# Reading an antibody interface with a bacterial cytotoxin

The target is a colicin E3/pyocin S6 family cytotoxin from Paraburkholderia, possibly just one domain of it: MATLNAGGNGGDGRQTNPSKADSPVWQGLNNAGKGIKTDGQLFYEWDYTHSDIEVYNKRGEHLGSMDPVTGQIYKPAVRGRTLNR

The starting binder is an antibody Fv: VH: DVQLQESGPSLVKPSQTLSLTCSVTGDSVSADIWSWIRKFPGNRLEYMGYVDIGGNAGYNPSLKSRISITRDTSKNQYYLDLNSVTTEDTATYYCANYLGEYWGQGTLVTVSA VL: DIVLTQSPATLSVTPGNSVSLSCRASQSVSDNLHWYQQKSHESPRLLIKYASELESGIPSRFRGRGRGTRFRLSINSVETEDFGMYFCQQAKGEIFTFGGGTKLEIK

Co-folded model of the target and the binder:
Amino acid sequence: MATLNAGGNGGDGRQTNPSKADSPVWQGLNNAGKGIKTDGQLFYEWDYTHSDIEVYNKRGEHLGSMDPVTGQIYKPAVRGRTLNR
Amino acid sequence: DVQLQESGPSLVKPSQTLSLTCSVTGDSVSADIWSWIRKFPGNRLEYMGYVDIGGNAGYNPSLKSRISITRDTSKNQYYLDLNSVTTEDTATYYCANYLGEYWGQGTLVTVSA
Amino acid sequence: DIVLTQSPATLSVTPGNSVSLSCRASQSVSDNLHWYQQKSHESPRLLIKYASELESGIPSRFRGRGRGTRFRLSINSVETEDFGMYFCQQAKGEIFTFGGGTKLEIK
């Protein structure tokens, strides 16, 4: 727990992430139902625990966590984490 | 119907750089994590490294000083460069996605004087 | 590094009989262990992911079990197309590693 970026540090070193409503990356994505968003290739889920964006492929496999301000992948894939869409 | 195809030289001289290309069809190289894996004579498999959807690479520490994995999203390809090869680098090289759901057919690279 | 030890190195079986292959990890990998098949002159093929999840398109005669440090791959009623090499792979550590393989051959 102590090693996680709760509310968290982004990939640029900032100390706090915005809310979902204030994330320019999240707000720029298209709705894909069930609170999931997409850019046509990948699928995205907001992570309320870390205030960042979880990224999944079309098979629902986790590919990493995305900085909600910069759009950069800054945390690695979590093995076994899946998206049901 | 994702398909991966390795291409590059089959013979490389010691001290040269081994450069391989993986061409991806049926999916975007931006839409998965892509890996290089090699199989030595005697059936030993080694995970070499990956490039993630952000373009960041991770490498096996045994190779870290010599390896580079990159991608070109416009060509839908990703690449392996392995510097300063020796005969110990003779192996069949595979491209694959991160969980190994898709594999290329493999390409044998022989390092010989 | 997490070392994976596969046993036996070679397993001879008559088609129709069932077999079980072992993979042991030097430290816990939880369920982050995958099984691959590689037949002669083919690329590896994912069979089982996360210790027990059958990959799409893999026959149900394949079954994975285990957690932590001890894992098994079972093949019920071995068919002639099943002969080849079987590898386990851990994906818990920063460095993925493979076992040395078990060769399944006709008796």

The site is mostly loops, including a charged stretch with K58, R59 and E61 and another with R79 and G80. Strands contribute the hydrophobic V55 and L63, which join I73 in contacting the heavy chain.

Antibody residues carry H: or L: for the heavy or light chain, target residues have no prefix, and numbering is sequential along each chain. Each variant is compared with the parent, the best design so far. All structures and binding effects come from evaluating computer-built interfaces, not from measurement.

## 1. What does L:Y50->T do in CDR-L2?

The variant underperforms in silico. In the parent, the tyrosine lies against G80 and hydrogen-bonds to its backbone. Threonine also has a hydroxyl but is probably too short to do either job, and the model cannot place the variant reliably.

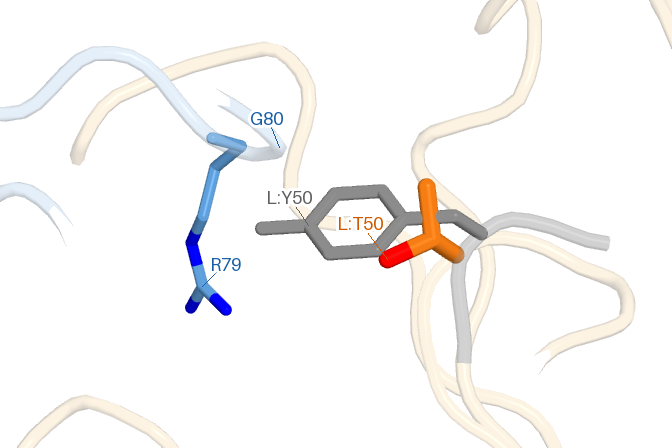
L:Y50->T beside R79 and G80, with the old side chain in gray, the new one in orange and target residues in blue. Only one of the repeated predictions is pictured each time, with dashes for its possible hydrogen bonds; the discussion ignores those that don't recur across predictions.

## 2. How does H:S30->D fare in CDR-H1?

The modelled interaction gets weaker. The serine only grazes Q41 and L42, and the aspartate variant has no dependable pose. Neither target residue offers a countercharge, but such faint contacts do little to explain the loss.

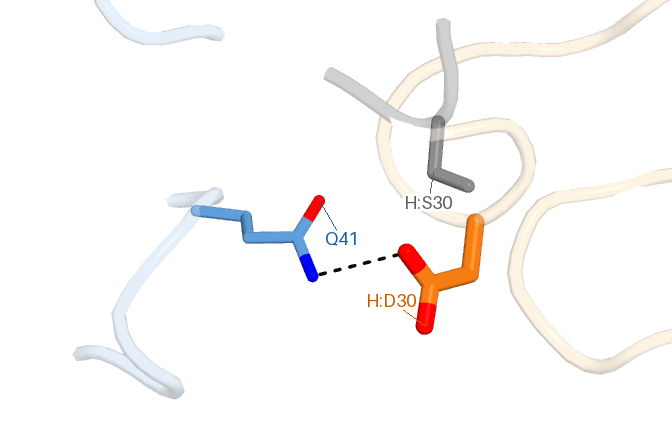
H:S30->D near Q41.

## 3. What happens when H:D32->G, H:I33->T and L:N32->W come together?

This combination is less likely to bind, by the model, and its placement is uncertain. In CDR-H1, it removes the salt bridge from H:D32 to R59, along with that aspartate's awkward proximity to E61, and makes the side chain against L63 smaller and more polar. In CDR-L1, a bulky ring replaces an asparagine that just brushes R79. No single change can be blamed.

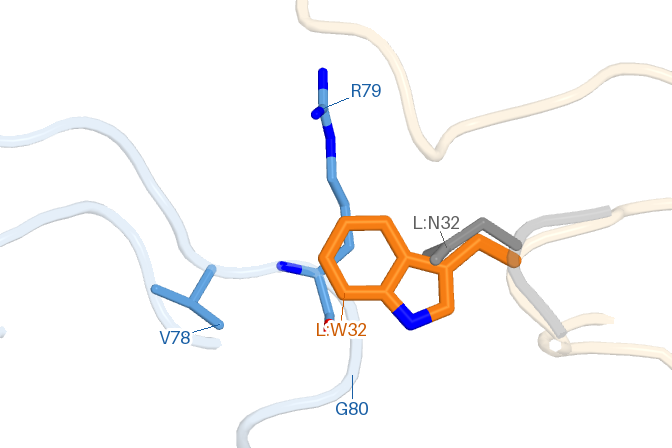
L:N32->W near V78, R79 and G80, with the variant laid onto the parent's pose.

## 4. What comes of L:A91->V in CDR-L3?

It outperforms the parent in silico and is carried forward. The alanine hydrogen-bonds to R79 through its backbone. Valine keeps that bond and also presses its side chain against the arginine. Arginine has a nonpolar stem beneath its charged tip, so a little extra hydrocarbon plausibly makes a snugger fit.

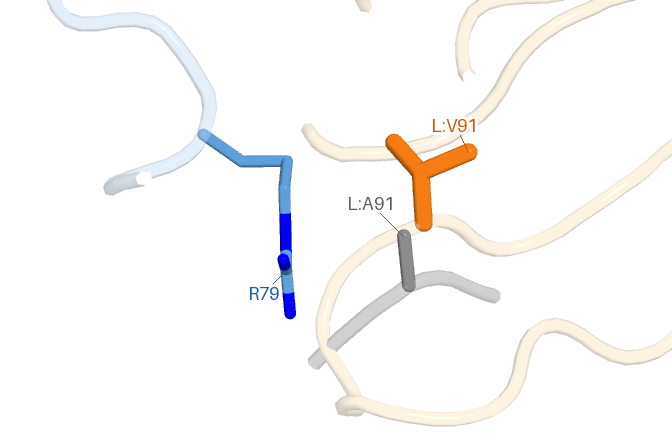
L:A91->V next to R79.

## 5. How does the same loop respond to L:E94->P?

The modelled interaction gets much weaker, and no clear binding arrangement emerges. The glutamate has only marginal contact with R79, but it follows L:V91, L:K92 and L:G93, whose backbones hydrogen-bond to that arginine. Proline may distort this stretch, and losing a nearby negative charge could also matter.

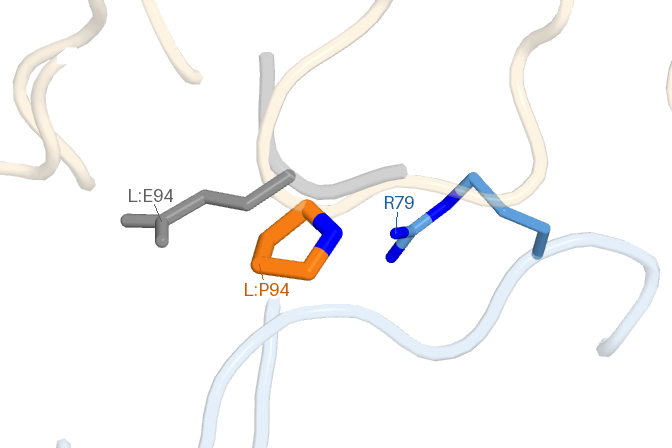
L:E94->P near R79.

## 6. What is the effect of H:Y98->E in CDR-H3?

The variant is far less likely to bind, by the model. The parent's tyrosine hydrogen-bonds to the backbone of H62. Glutamate gives up the ring and the donor hydroxyl, and adds a charge that is costly to bury. Without a trustworthy pose, these remain possible explanations.

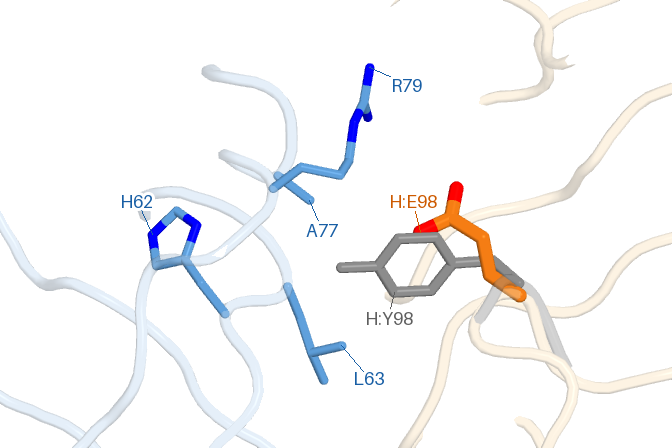
H:Y98->E with H62, L63, A77 and R79, the variant laid onto the parent's pose.

## 7. Where do H:G54->P, H:Y102->L and L:Y50->L lead?

Together they underperform by a wide margin in silico, leaving the docking unresolved. Proline stiffens CDR-H2 where glycine skims I73, while the leucines replace rings resting on R59 and G80. The effects cannot be separated, although this result and variant 1 both fit a preference for tyrosine at L:50.

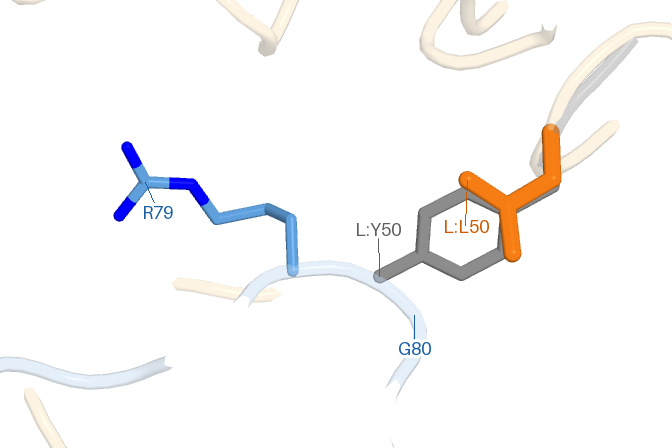
L:Y50->L beside R79 and G80, with the variant laid onto the parent's pose.

## 8. What difference does L:F96->Y make?

The modelled interaction weakens sharply. This CDR-L3 phenylalanine sits against R79, a common pairing of an aromatic ring with arginine. Tyrosine adds only a hydroxyl, yet the model no longer settles on a pose. The extra group may lack room or a hydrogen-bond partner, though the contacts do not establish why.

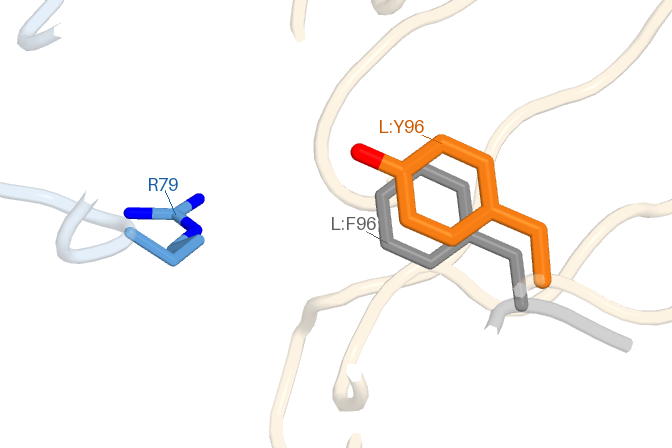
L:F96->Y next to R79.

## 9. How does H:I33->G play out?

By the model, binding becomes much less likely, and the antibody's position is in doubt. The isoleucine makes a hydrophobic contact with L63, and glycine has no side chain to offer. Lost packing is a likely cause, perhaps with a floppier CDR-H1. The threonine in variant 3 is consistent with this, though it came with other changes.

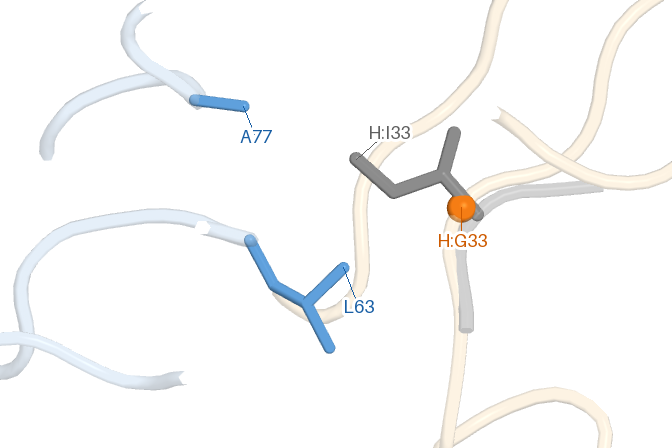
H:I33->G near L63 and A77.

## 10. What follows from L:G93->Y in CDR-L3?

This variant falls far behind the parent in silico and yields no convincing pose. The glycine's backbone hydrogen-bonds to R79. Glycine allows turns that other residues find difficult, so tyrosine may bend the loop out of position or simply crowd it.

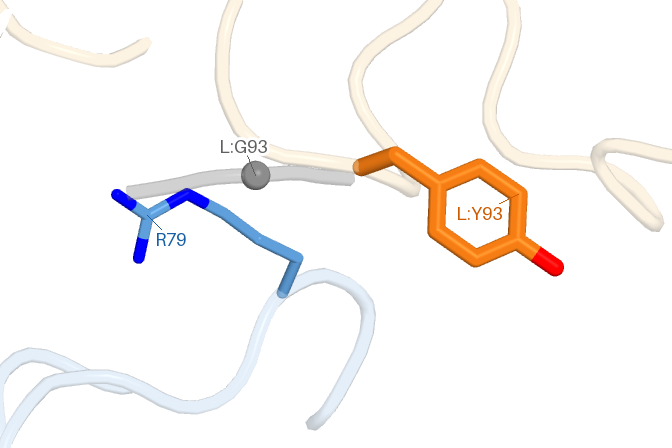
L:G93->Y near R79.

## 11. What does H:A31->S do in CDR-H1?

The modelled interaction gets weaker. Alanine's contact with L42 gives way to a hydrogen bond from serine to Q41. Elsewhere, H:D32 is no longer close to the like-charged E61, but L:K92 loses its backbone bond to R79. The new polar contact apparently does not repay what is lost.

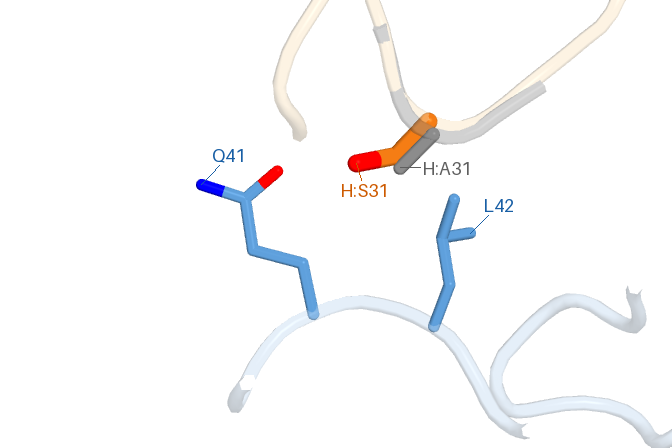
H:A31->S beside Q41 and L42.

## 12. How does H:E101->A fare in CDR-H3?

The variant is more likely to bind, by the model, and becomes the parent. The glutamate forms a salt bridge with R59 but also sits near the negative E61. Alanine still nestles against R59, with neither the attraction nor the repulsion.

The surroundings shift too. R59 trades its bridge with H:D32 for one with L:E55, while the framework residue L:K49 loses its bridge to E61 and ends up near the like-charged R59. H:Y98 gains contact with R79. Relief of repulsion may drive the gain, but so much rearranges that the cause is uncertain.

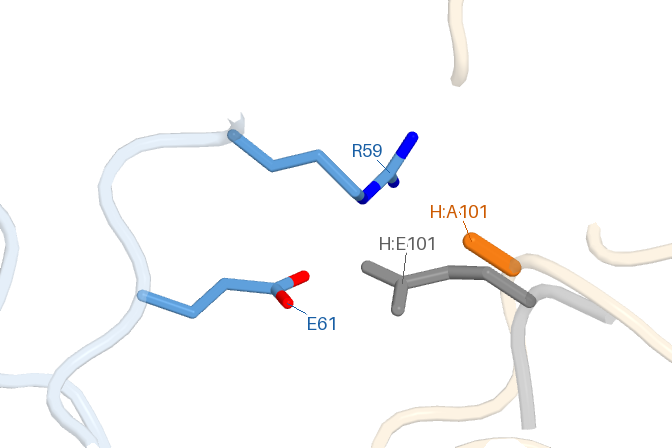
H:E101->A with R59 and E61.

## 13. What happens with H:L99->F?

The modelled interaction gets stronger, so this change stays. The CDR-H3 leucine lies against E61, and phenylalanine keeps that contact while reaching L63 as well. Covering more of this hydrophobic residue seems to outweigh the packing that H:Y98 and L:V91 lose against R79.

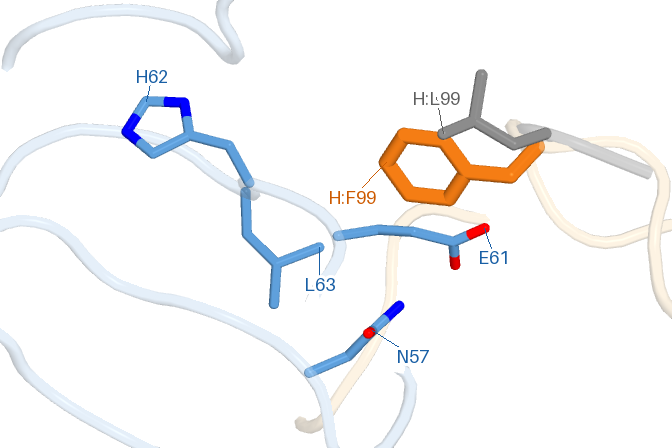
H:L99->F among N57, E61, H62 and L63.

## 14. What do H:S28->Y, H:F99->Y and H:Y102->F do together?

They outperform the parent in silico, and all three are kept. H:Y28 leans on Q41, which the serine hardly reaches in the parent. H:Y99 gives up L63 but fits against E61, H62 and R79, and hydrogen-bonds to the H62 backbone. H:F102 keeps a ring on R59.

R59 now forms salt bridges with H:D27 and H:D32, loses the one with L:E55 and is clear of L:K49. H:Y98 returns to R79, while H:A31 leaves L42. Broader aromatic contact and better charge pairing could both help, but no change can claim the gain alone.

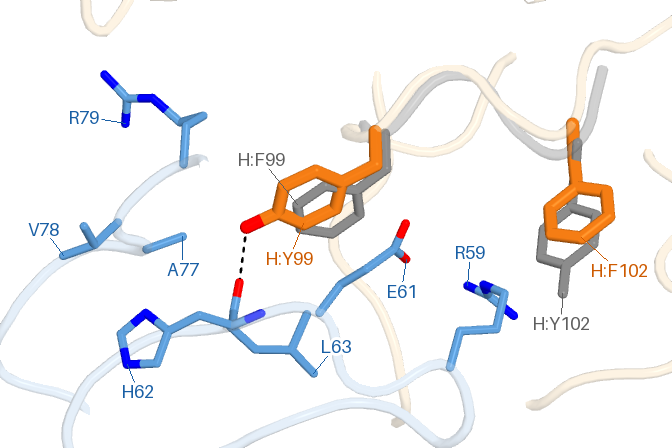
H:F99->Y and H:Y102->F with R59, E61, H62, L63 and A77 through R79.

## 15. What comes of H:N56->F in CDR-H2?

The modelled interaction is about the same, and the parent stays. Both asparagine and phenylalanine only skim I73, so the ring probably finds little surface to cover.

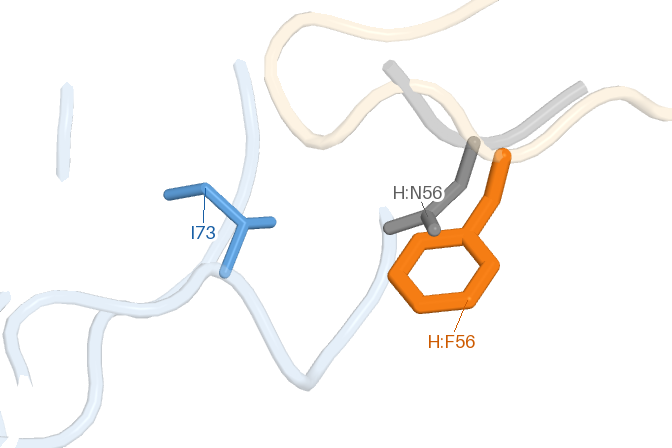
H:N56->F near I73.

## What this target wants from a binder

Variant 14 is the best design, with a confidently modelled interface and far better predicted binding than the start. It carries H:S28->Y, H:L99->Y, H:E101->A, H:Y102->F and L:A91->V.

Its sequence is: VH: DVQLQESGPSLVKPSQTLSLTCSVTGDYVSADIWSWIRKFPGNRLEYMGYVDIGGNAGYNPSLKSRISITRDTSKNQYYLDLNSVTTEDTATYYCANYYGAFWGQGTLVTVSA VL: DIVLTQSPATLSVTPGNSVSLSCRASQSVSDNLHWYQQKSHESPRLLIKYASELESGIPSRFRGRGRGTRFRLSINSVETEDFGMYFCQQVKGEIFTFGGGTKLEIK

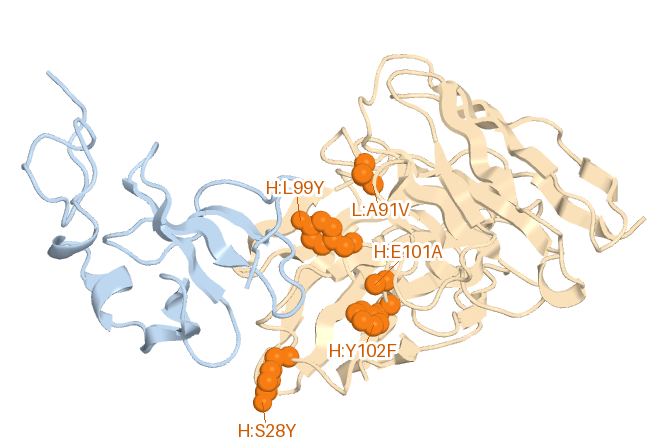
The whole final complex, with the target in pale blue, the binder in pale orange and side chains that differ from the start as orange spheres.

The predictions favor enclosing R79. The backbone of L:91 through L:93 supplies hydrogen bonds, L:V91 adds compact hydrophobic bulk, and L:F96, L:Y50, H:Y98 and H:Y99 provide rings. L:Y50 and H:Y99 also bond to the target backbone, at G80 and H62.

On the hydrophobic patch, the model favors keeping H:I33 against L63, and the untested H:I53 covers V55, L63 and I73. Around R59, the preferred design combines aspartates at H:27 and H:32, a ring at H:102 and a small neutral residue at H:101, where an acid also meets E61. Q41 is held by H:Y28 and H:S30.

The predictions argue against shrinking L:Y50 or H:I33, placing acids at H:30 or H:98, and adding hydroxyls at H:31 or L:96. They also disfavor bulk at L:93 and proline at L:94, both in the loop that holds R79.